Client: The target is a predicted metal-binding protein from Eubacteriales, and the binder is a 68-residue minibinder.

Target sequence: MQQADLMEKFEALGKSLECRTNCAEIDVSRIVFDAGLRKSCEMNSCGAYGRNYMCPPFCGEIHELIDKAKSYQKAFVFQSIHALEDSFDIENMEKGSLVHSRIVCDMGQYARAADAQCLVLGAGGCRNCTPCAAQKGEPCRFPEKAFPSLEAYGVFVSKLAQACGMRYINGANTVTYFGVVLYDPA

Starting binder: RNFTKRERKVLEILKERFSKGGKEMEEIFEELLKYLKEDNKEEAKKAIDKYAVLISDMDKQKFLYFGI

In silico complex, binder last:
Amino acid sequence: MQQADLMEKFEALGKSLECRTNCAEIDVSRIVFDAGLRKSCEMNSCGAYGRNYMCPPFCGEIHELIDKAKSYQKAFVFQSIHALEDSFDIENMEKGSLVHSRIVCDMGQYARAADAQCLVLGAGGCRNCTPCAAQKGEPCRFPEKAFPSLEAYGVFVSKLAQACGMRYINGANTVTYFGVVLYDPA
Amino acid sequence: RNFTKRERKVLEILKERFSKGGKEMEEIFEELLKYLKEDNKEEAKKAIDKYAVLISDMDKQKFLYFGI
């Protein structure tokens, strides 16, 4: 699996979903990781802590996850940008997050089919089930559609955008979500 | 400075989200709110950077819409 394959798939998804998108590839060595990001999750500021298999504590110990991410050579970084009626349009922020989750899922399934060893990271916790099977102590119902977040792996997303030459904020009345495919080129 | 209705709605959402993090996060929100009220963009940006590890990407994006 190479950059061009991921780029072609991602651009096709952006066109199919009529979604504004950007992507870039960088060496994983340029990614800023910060184990301190786990503290934000543990304070449950976003509300997803302990609610799904892709978020802490179920997703694993932060240093182990960072070490796993650093084991890859390349990062295919992508973003989706969604229009809002105003900068505080929660409904379209949520709609955009669902479109982004579809992009992450489709990219992740494509990438895993080409390279079972790759690691795919998205935005926010898993929302495939309400409630997640983790809350009942049952196996994940859709492991093929479940992807962890960049923050759960300690990725500092604003610095990731900077390292890629991408904008972290793409204008007034927009919301931007990020994803990454971590892999070793064939 | 005075906030618009839309700006107040976002500040209420951010206040609620920060309150879930307890007293430490509430104090961080109040520091940020102080700088926004004073239109002190330099100090607001410094505070965002200082607390960046504790603030989610979505909430950072919302603060940046205030011109930080």

What does the site look like?

Consultant: On the target, it includes a helix running through Gly36, Leu37 and Ser40, an acidic loop carrying Phe88, and a largely hydrophobic surface around Phe156, Tyr168 and Ile169. The structures and outcomes here are all computed, with no measured affinities behind them.

Client: The first mutant is Glu7Met/Lys9Arg, in binder helix 1. Glu7 rests against the target's Phe88, while Lys9 has no consistent partner. What happens?

Consultant: The pair is predicted to weaken binding, so the starting design stays. No reliable bound structure emerges, which leaves the cause open and the two replacements impossible to separate.

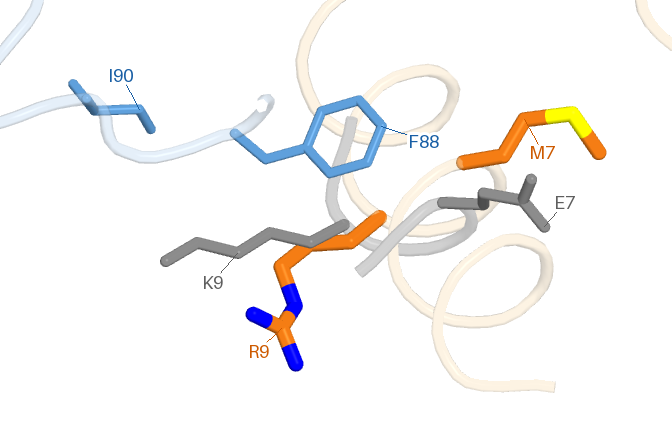
Glu7Met/Lys9Arg is overlaid on the earlier pose near target Phe88 and Ile90, with old side chains gray, new ones orange and target residues blue. These views use one predicted model apiece and draw its polar contacts as dashes; the text follows the consensus of the predictions, so the two can differ.

Client: What about Ala52Tyr/Lys60Gly? Ala52, in helix 3, lies against target Phe156, and Lys60, in helix 4, grazes Phe156 and Tyr168.

Consultant: That is expected to reduce affinity, and the mutant cannot be placed with confidence. Tyrosine may crowd a spot that fits alanine, or glycine may loosen the helix.

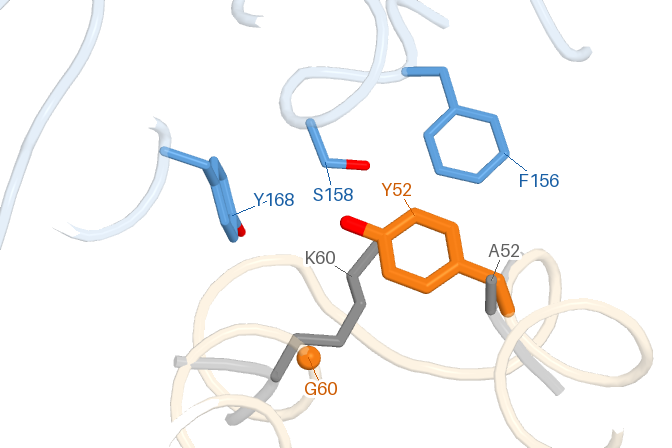
Ala52Tyr/Lys60Gly is shown with target Phe156, Ser158 and Tyr168.

Client: Next is Glu7Ser/Asp57Tyr. Glu7 touches target Phe88. Asp57, in helix 4, contacts target Val157 and Tyr168 and hydrogen-bonds with Tyr168 and Glu151, despite sharing the latter's negative charge.

Consultant: These replacements are predicted to diminish binding. There is no dependable pose to inspect, but a bulky ring could disrupt the aspartate's polar contacts, outweighing any relief of charge repulsion. Ser7 may also contribute.

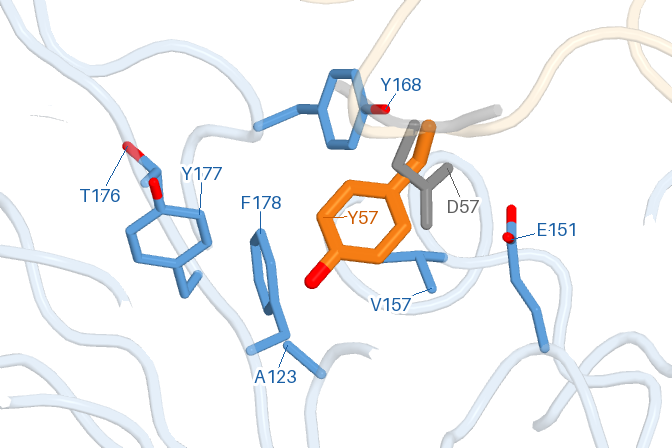
Asp57Tyr appears among target residues including Glu151, Val157 and Tyr168.

Client: And Leu64Phe alone? This helix 4 leucine sits against target Tyr168 and Ile169.

Consultant: Predicted binding is essentially unchanged. Phenylalanine meets the same partners, so the ring apparently adds little to what leucine provides. Leu64 stays.

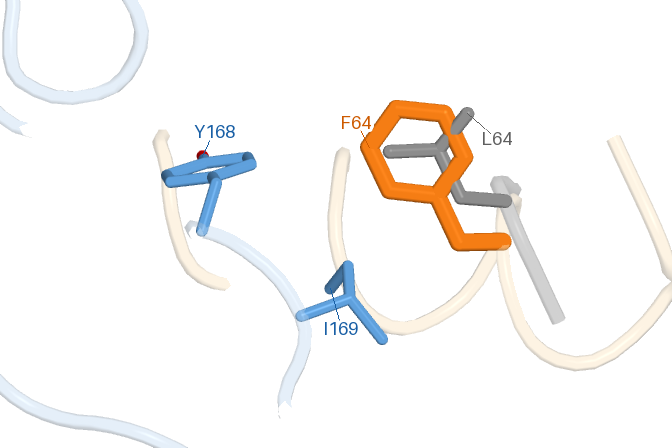
Leu64Phe is drawn beside target Tyr168 and Ile169.

Client: How does Arg6Lys fare? Arg6, in helix 1, leans on target Asp86 and Phe88 and forms a salt bridge with Asp86.

Consultant: It is expected to hurt, and the bound arrangement becomes uncertain. Lysine keeps the positive charge, so charge alone seems insufficient. Arginine's longer reach and flat guanidinium group probably suit a carboxylate next to an aromatic ring.

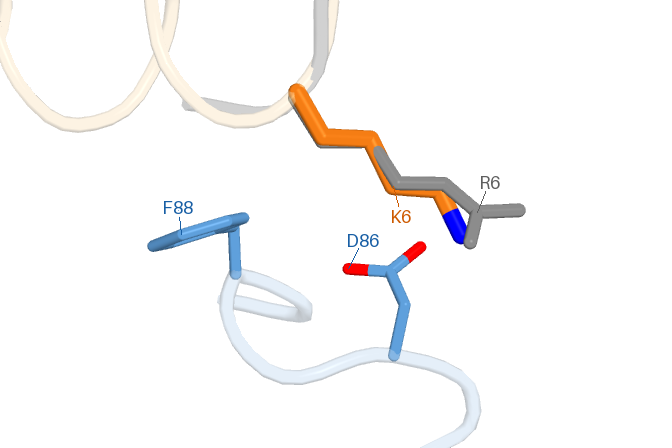
Arg6Lys is superimposed on the earlier pose by target Asp86 and Phe88.

Client: Now Leu54Ile/Lys60Gln. Leu54, in helix 3, contacts target Lys39 and has a backbone hydrogen bond to Ser40. Lys60 only brushes target Phe156 and Tyr168.

Consultant: This mutant is predicted to weaken binding and yields no trustworthy complex. Isoleucine branches close to the backbone and may fit the helix poorly, though losing the lysine's charge could matter too.

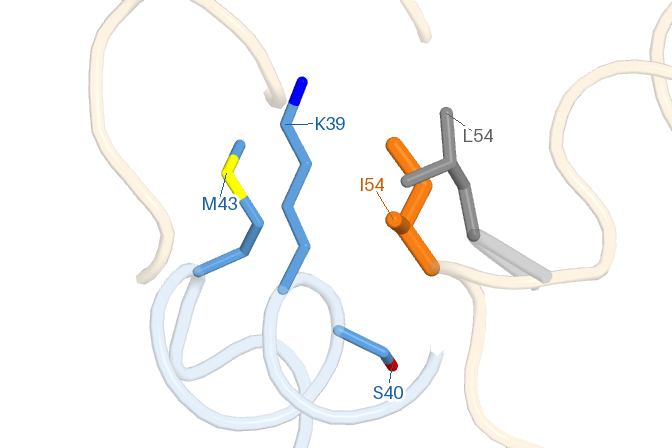
Leu54Ile is shown with target Lys39, Ser40 and Met43.

Client: What of Ala52Tyr/Asp57Met? That changes the alanine against target Phe156 and the aspartate bonded to target Glu151 and Tyr168.

Consultant: Together they are expected to reduce affinity. Without a credible pose, I can only suggest crowding by tyrosine, or methionine's inability to reproduce aspartate's side-chain hydrogen bonding.

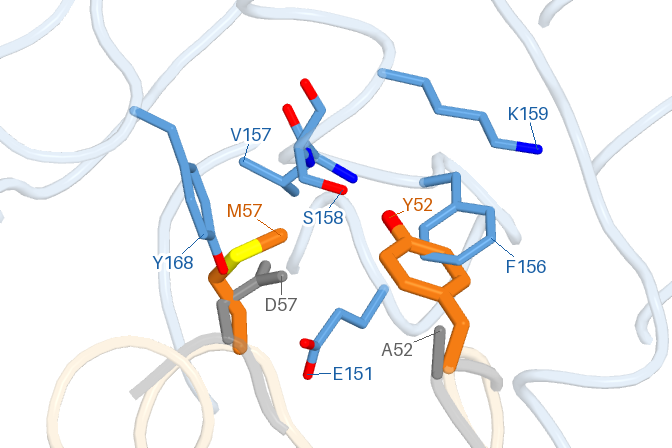
Ala52Tyr/Asp57Met is overlaid on the earlier pose near target Glu151, Phe156 and Tyr168.

Client: Then Ala52Tyr/Met58Ile, pairing that replacement beside target Phe156 with one in helix 4, where Met58 touches target Tyr177.

Consultant: It too is predicted to diminish binding, with the binder's placement unresolved. Every mutant containing Tyr52 has lost ground, which suggests limited room there, but none tests it alone. The starting sequence remains the best design so far.

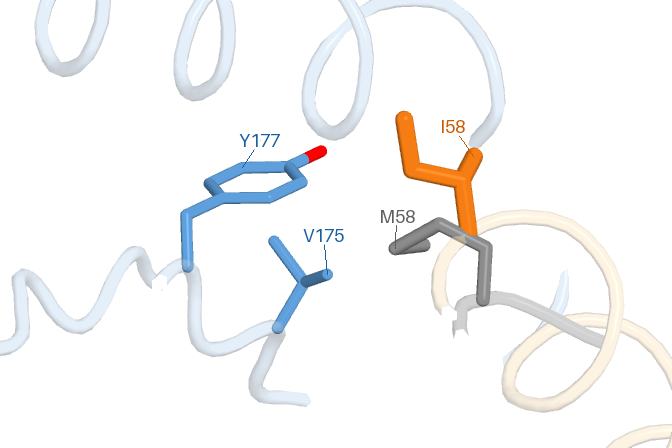
Met58Ile appears beside target Val175 and Tyr177.

Client: What does Val10Asp do? Val10, in helix 1, contacts target Phe88.

Consultant: Expected affinity stays about level, and the replacement is not kept. Asp10 still touches Phe88 but lies near the like-charged target Asp86. Binder Arg6 loses its Phe88 contact, while binder Lys62 gains one and Tyr65 reaches target Ala172. These shifts may roughly cancel.

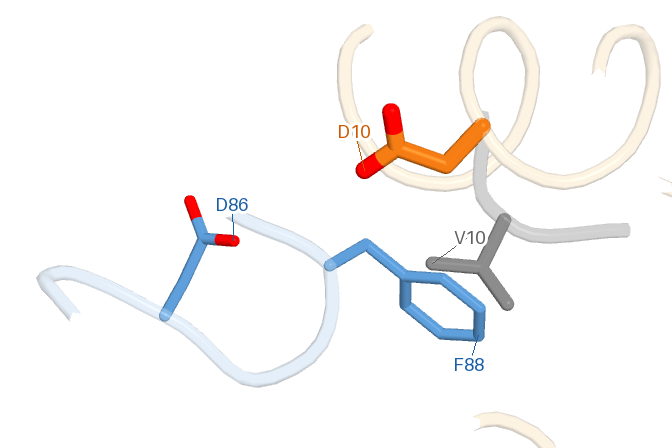
Val10Asp is drawn with target Asp86 and Phe88.

Client: Next comes Lys9Arg/Gln61Lys. Lys9 has no regular target contact. Gln61, in helix 4, lies against target Tyr168 and Ile169 and hydrogen-bonds to the backbone of Thr176.

Consultant: This pair is predicted to boost binding greatly and becomes the best design so far. Arg9 also lacks a steady partner, while Lys61 keeps Tyr168 and the Thr176 bond but leaves Ile169. Its location makes Lys61 the likelier contributor, perhaps because a charged amine is a strong donor to a backbone carbonyl. Still, neither replacement is isolated, and the contacts do not explain so large a gain.

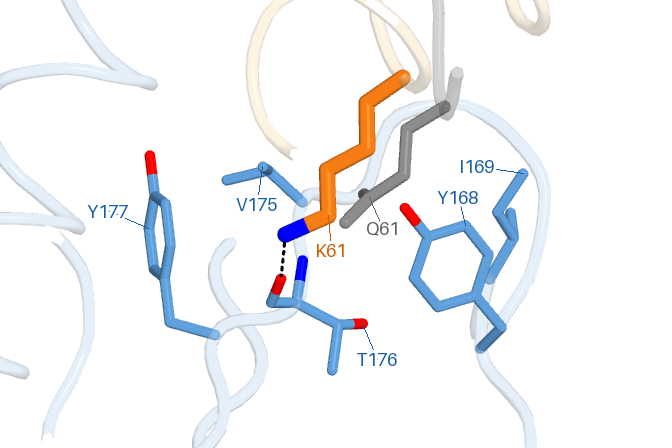
Gln61Lys is shown among target residues including Tyr168, Ile169 and Thr176.

Client: On that background, what about Arg17Tyr/Lys20Met in helix 1? Arg17 touches target Cys46, and Lys20 skims Met43, Asn44 and Ser45.

Consultant: That is expected to hurt badly, and no convincing pose remains. This mostly polar stretch of the target may prefer flexible, positively charged hydrogen-bond donors. Both original residues are retained.

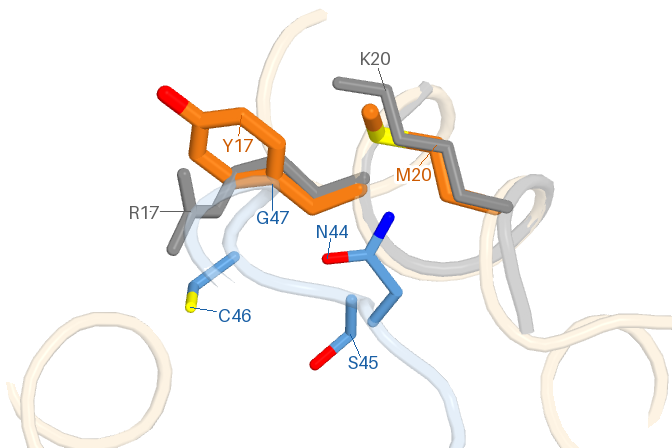
Arg17Tyr/Lys20Met is laid over the earlier pose beside target Asn44, Ser45, Cys46 and Gly47.

Client: And Val53Leu? In the best design so far, this helix 3 valine contacts target Leu37 and Phe156.

Consultant: Leucine is predicted to strengthen binding and is carried forward. It keeps those partners, also touches target Asp34 and Gly36, and makes a backbone-to-backbone hydrogen bond with Ser40. The longer side chain probably fills the space better and may settle the helix where that bond can form.

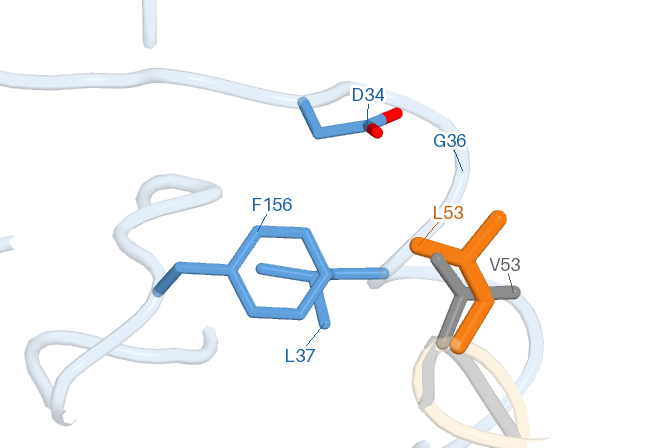
Val53Leu appears with target Asp34, Gly36, Leu37 and Phe156.

Client: What happens with Ala52Ile/Leu53Val? Ala52 still rests on target Phe156, and Leu53 has the contacts you just described.

Consultant: The combination is expected to reduce affinity sharply and is dropped. It gives no reliable structure. Restoring valine presumably surrenders the previous gain, and isoleucine may add crowding, consistent with the Tyr52 mutants.

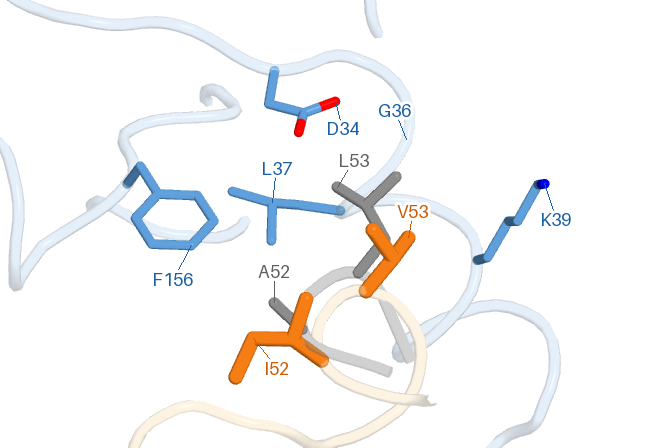
Ala52Ile/Leu53Val is drawn near target Asp34, Gly36, Leu37, Lys39 and Phe156.

Client: Consider Met58Trp/Tyr65Phe, both in helix 4. Met58 contacts target Tyr177. Tyr65 now sits among target Ser87, Phe88, Met93 and Ile169 and hydrogen-bonds to the Thr174 backbone.

Consultant: This mutant is expected to enhance affinity, making it the best design so far. Trp58 meets target Ile90 instead of Tyr177, and Phe65 keeps the ring's neighbors without the hydrogen bond. Elsewhere, binder Lys20 engages target Asn44 and Ser45, bonding to the latter's backbone, while Leu53 loses target Asp34. Better hydrophobic burial could explain the gain, but neither replacement can be credited alone.

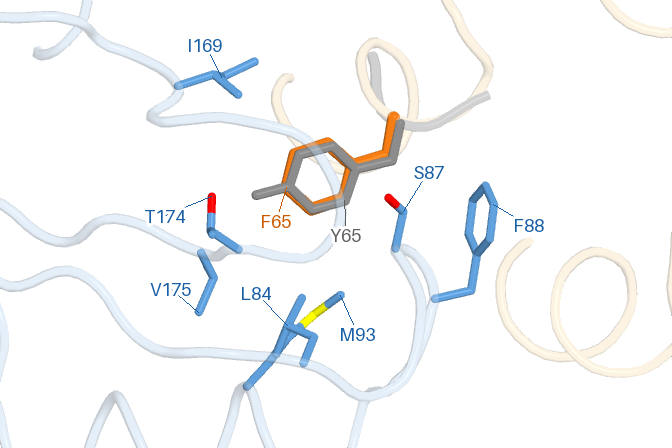
Tyr65Phe is shown among target residues including Ser87, Phe88, Met93, Ile169 and Thr174.

Client: How about Leu53Val/Ile68Gln? Leu53 touches target Gly36, Leu37 and Phe156 and has its backbone bond to Ser40. Ile68, at the binder's tail, has no lasting contact.

Consultant: These replacements are predicted to weaken binding severely, so neither is kept. Val53 retains the packing partners but loses the Ser40 bond. Binder Lys20 loses its Asn44 contact and Ser45 bond, and Trp58 leaves target Ile90. Valine may shift how the whole binder sits, although an effect of Gln68 cannot be excluded.

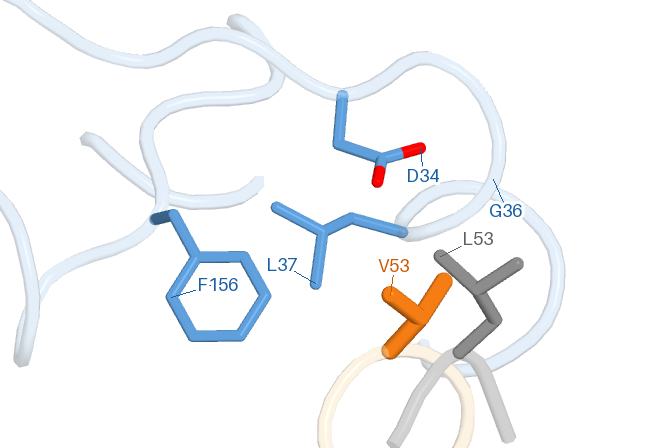
Leu53Val appears beside target Asp34, Gly36, Leu37 and Phe156.

Client: Which design is best overall?

Consultant: The one carrying Lys9Arg/Val53Leu/Met58Trp/Gln61Lys/Tyr65Phe. This set is predicted to strengthen binding greatly over the start, with a confidently modelled interface.

Final binder: RNFTKRERRVLEILKERFSKGGKEMEEIFEELLKYLKEDNKEEAKKAIDKYALLISDWDKKKFLFFGI

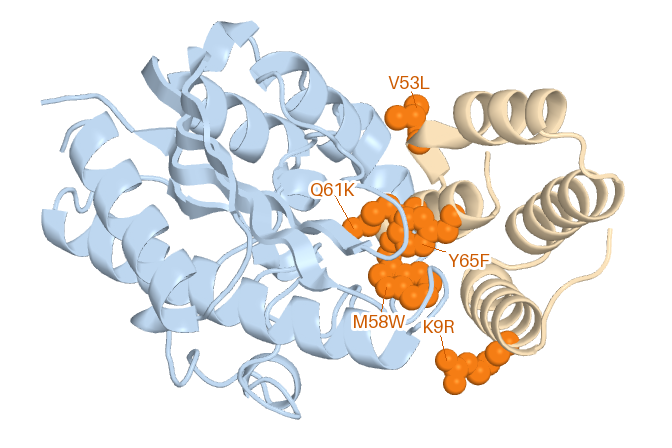
The whole final complex shows the target in pale blue and the binder in pale orange, with side chains that differ from the start as orange spheres.

Client: So what does this target want from a binder?

Consultant: The predictions favor hydrophobic packing supported by well-placed polar groups. Binder position 53 prefers leucine to valine against target Leu37 and Phe156, and position 6 prefers arginine to lysine beside target Glu85, Asp86 and Phe88. Those preferences rest on single replacements, as does the tolerance for phenylalanine at 64 and aspartate at 10.

Paired replacements give less certain guidance. They favor lysine at 61 toward the target's Thr176 backbone, tryptophan at 58 against Ile90, and phenylalanine at 65 among Phe88, Met93 and Ile169. They also support keeping the binder's small Ala52, its Leu54, its hydrogen-bonding Asp57, and its basic Arg17 and Lys20 near target Ser45. The changes to avoid, by these predictions, are added bulk at 52, a shorter side chain at 53, large uncharged residues at 57, and removing the charges at 17 and 20 together.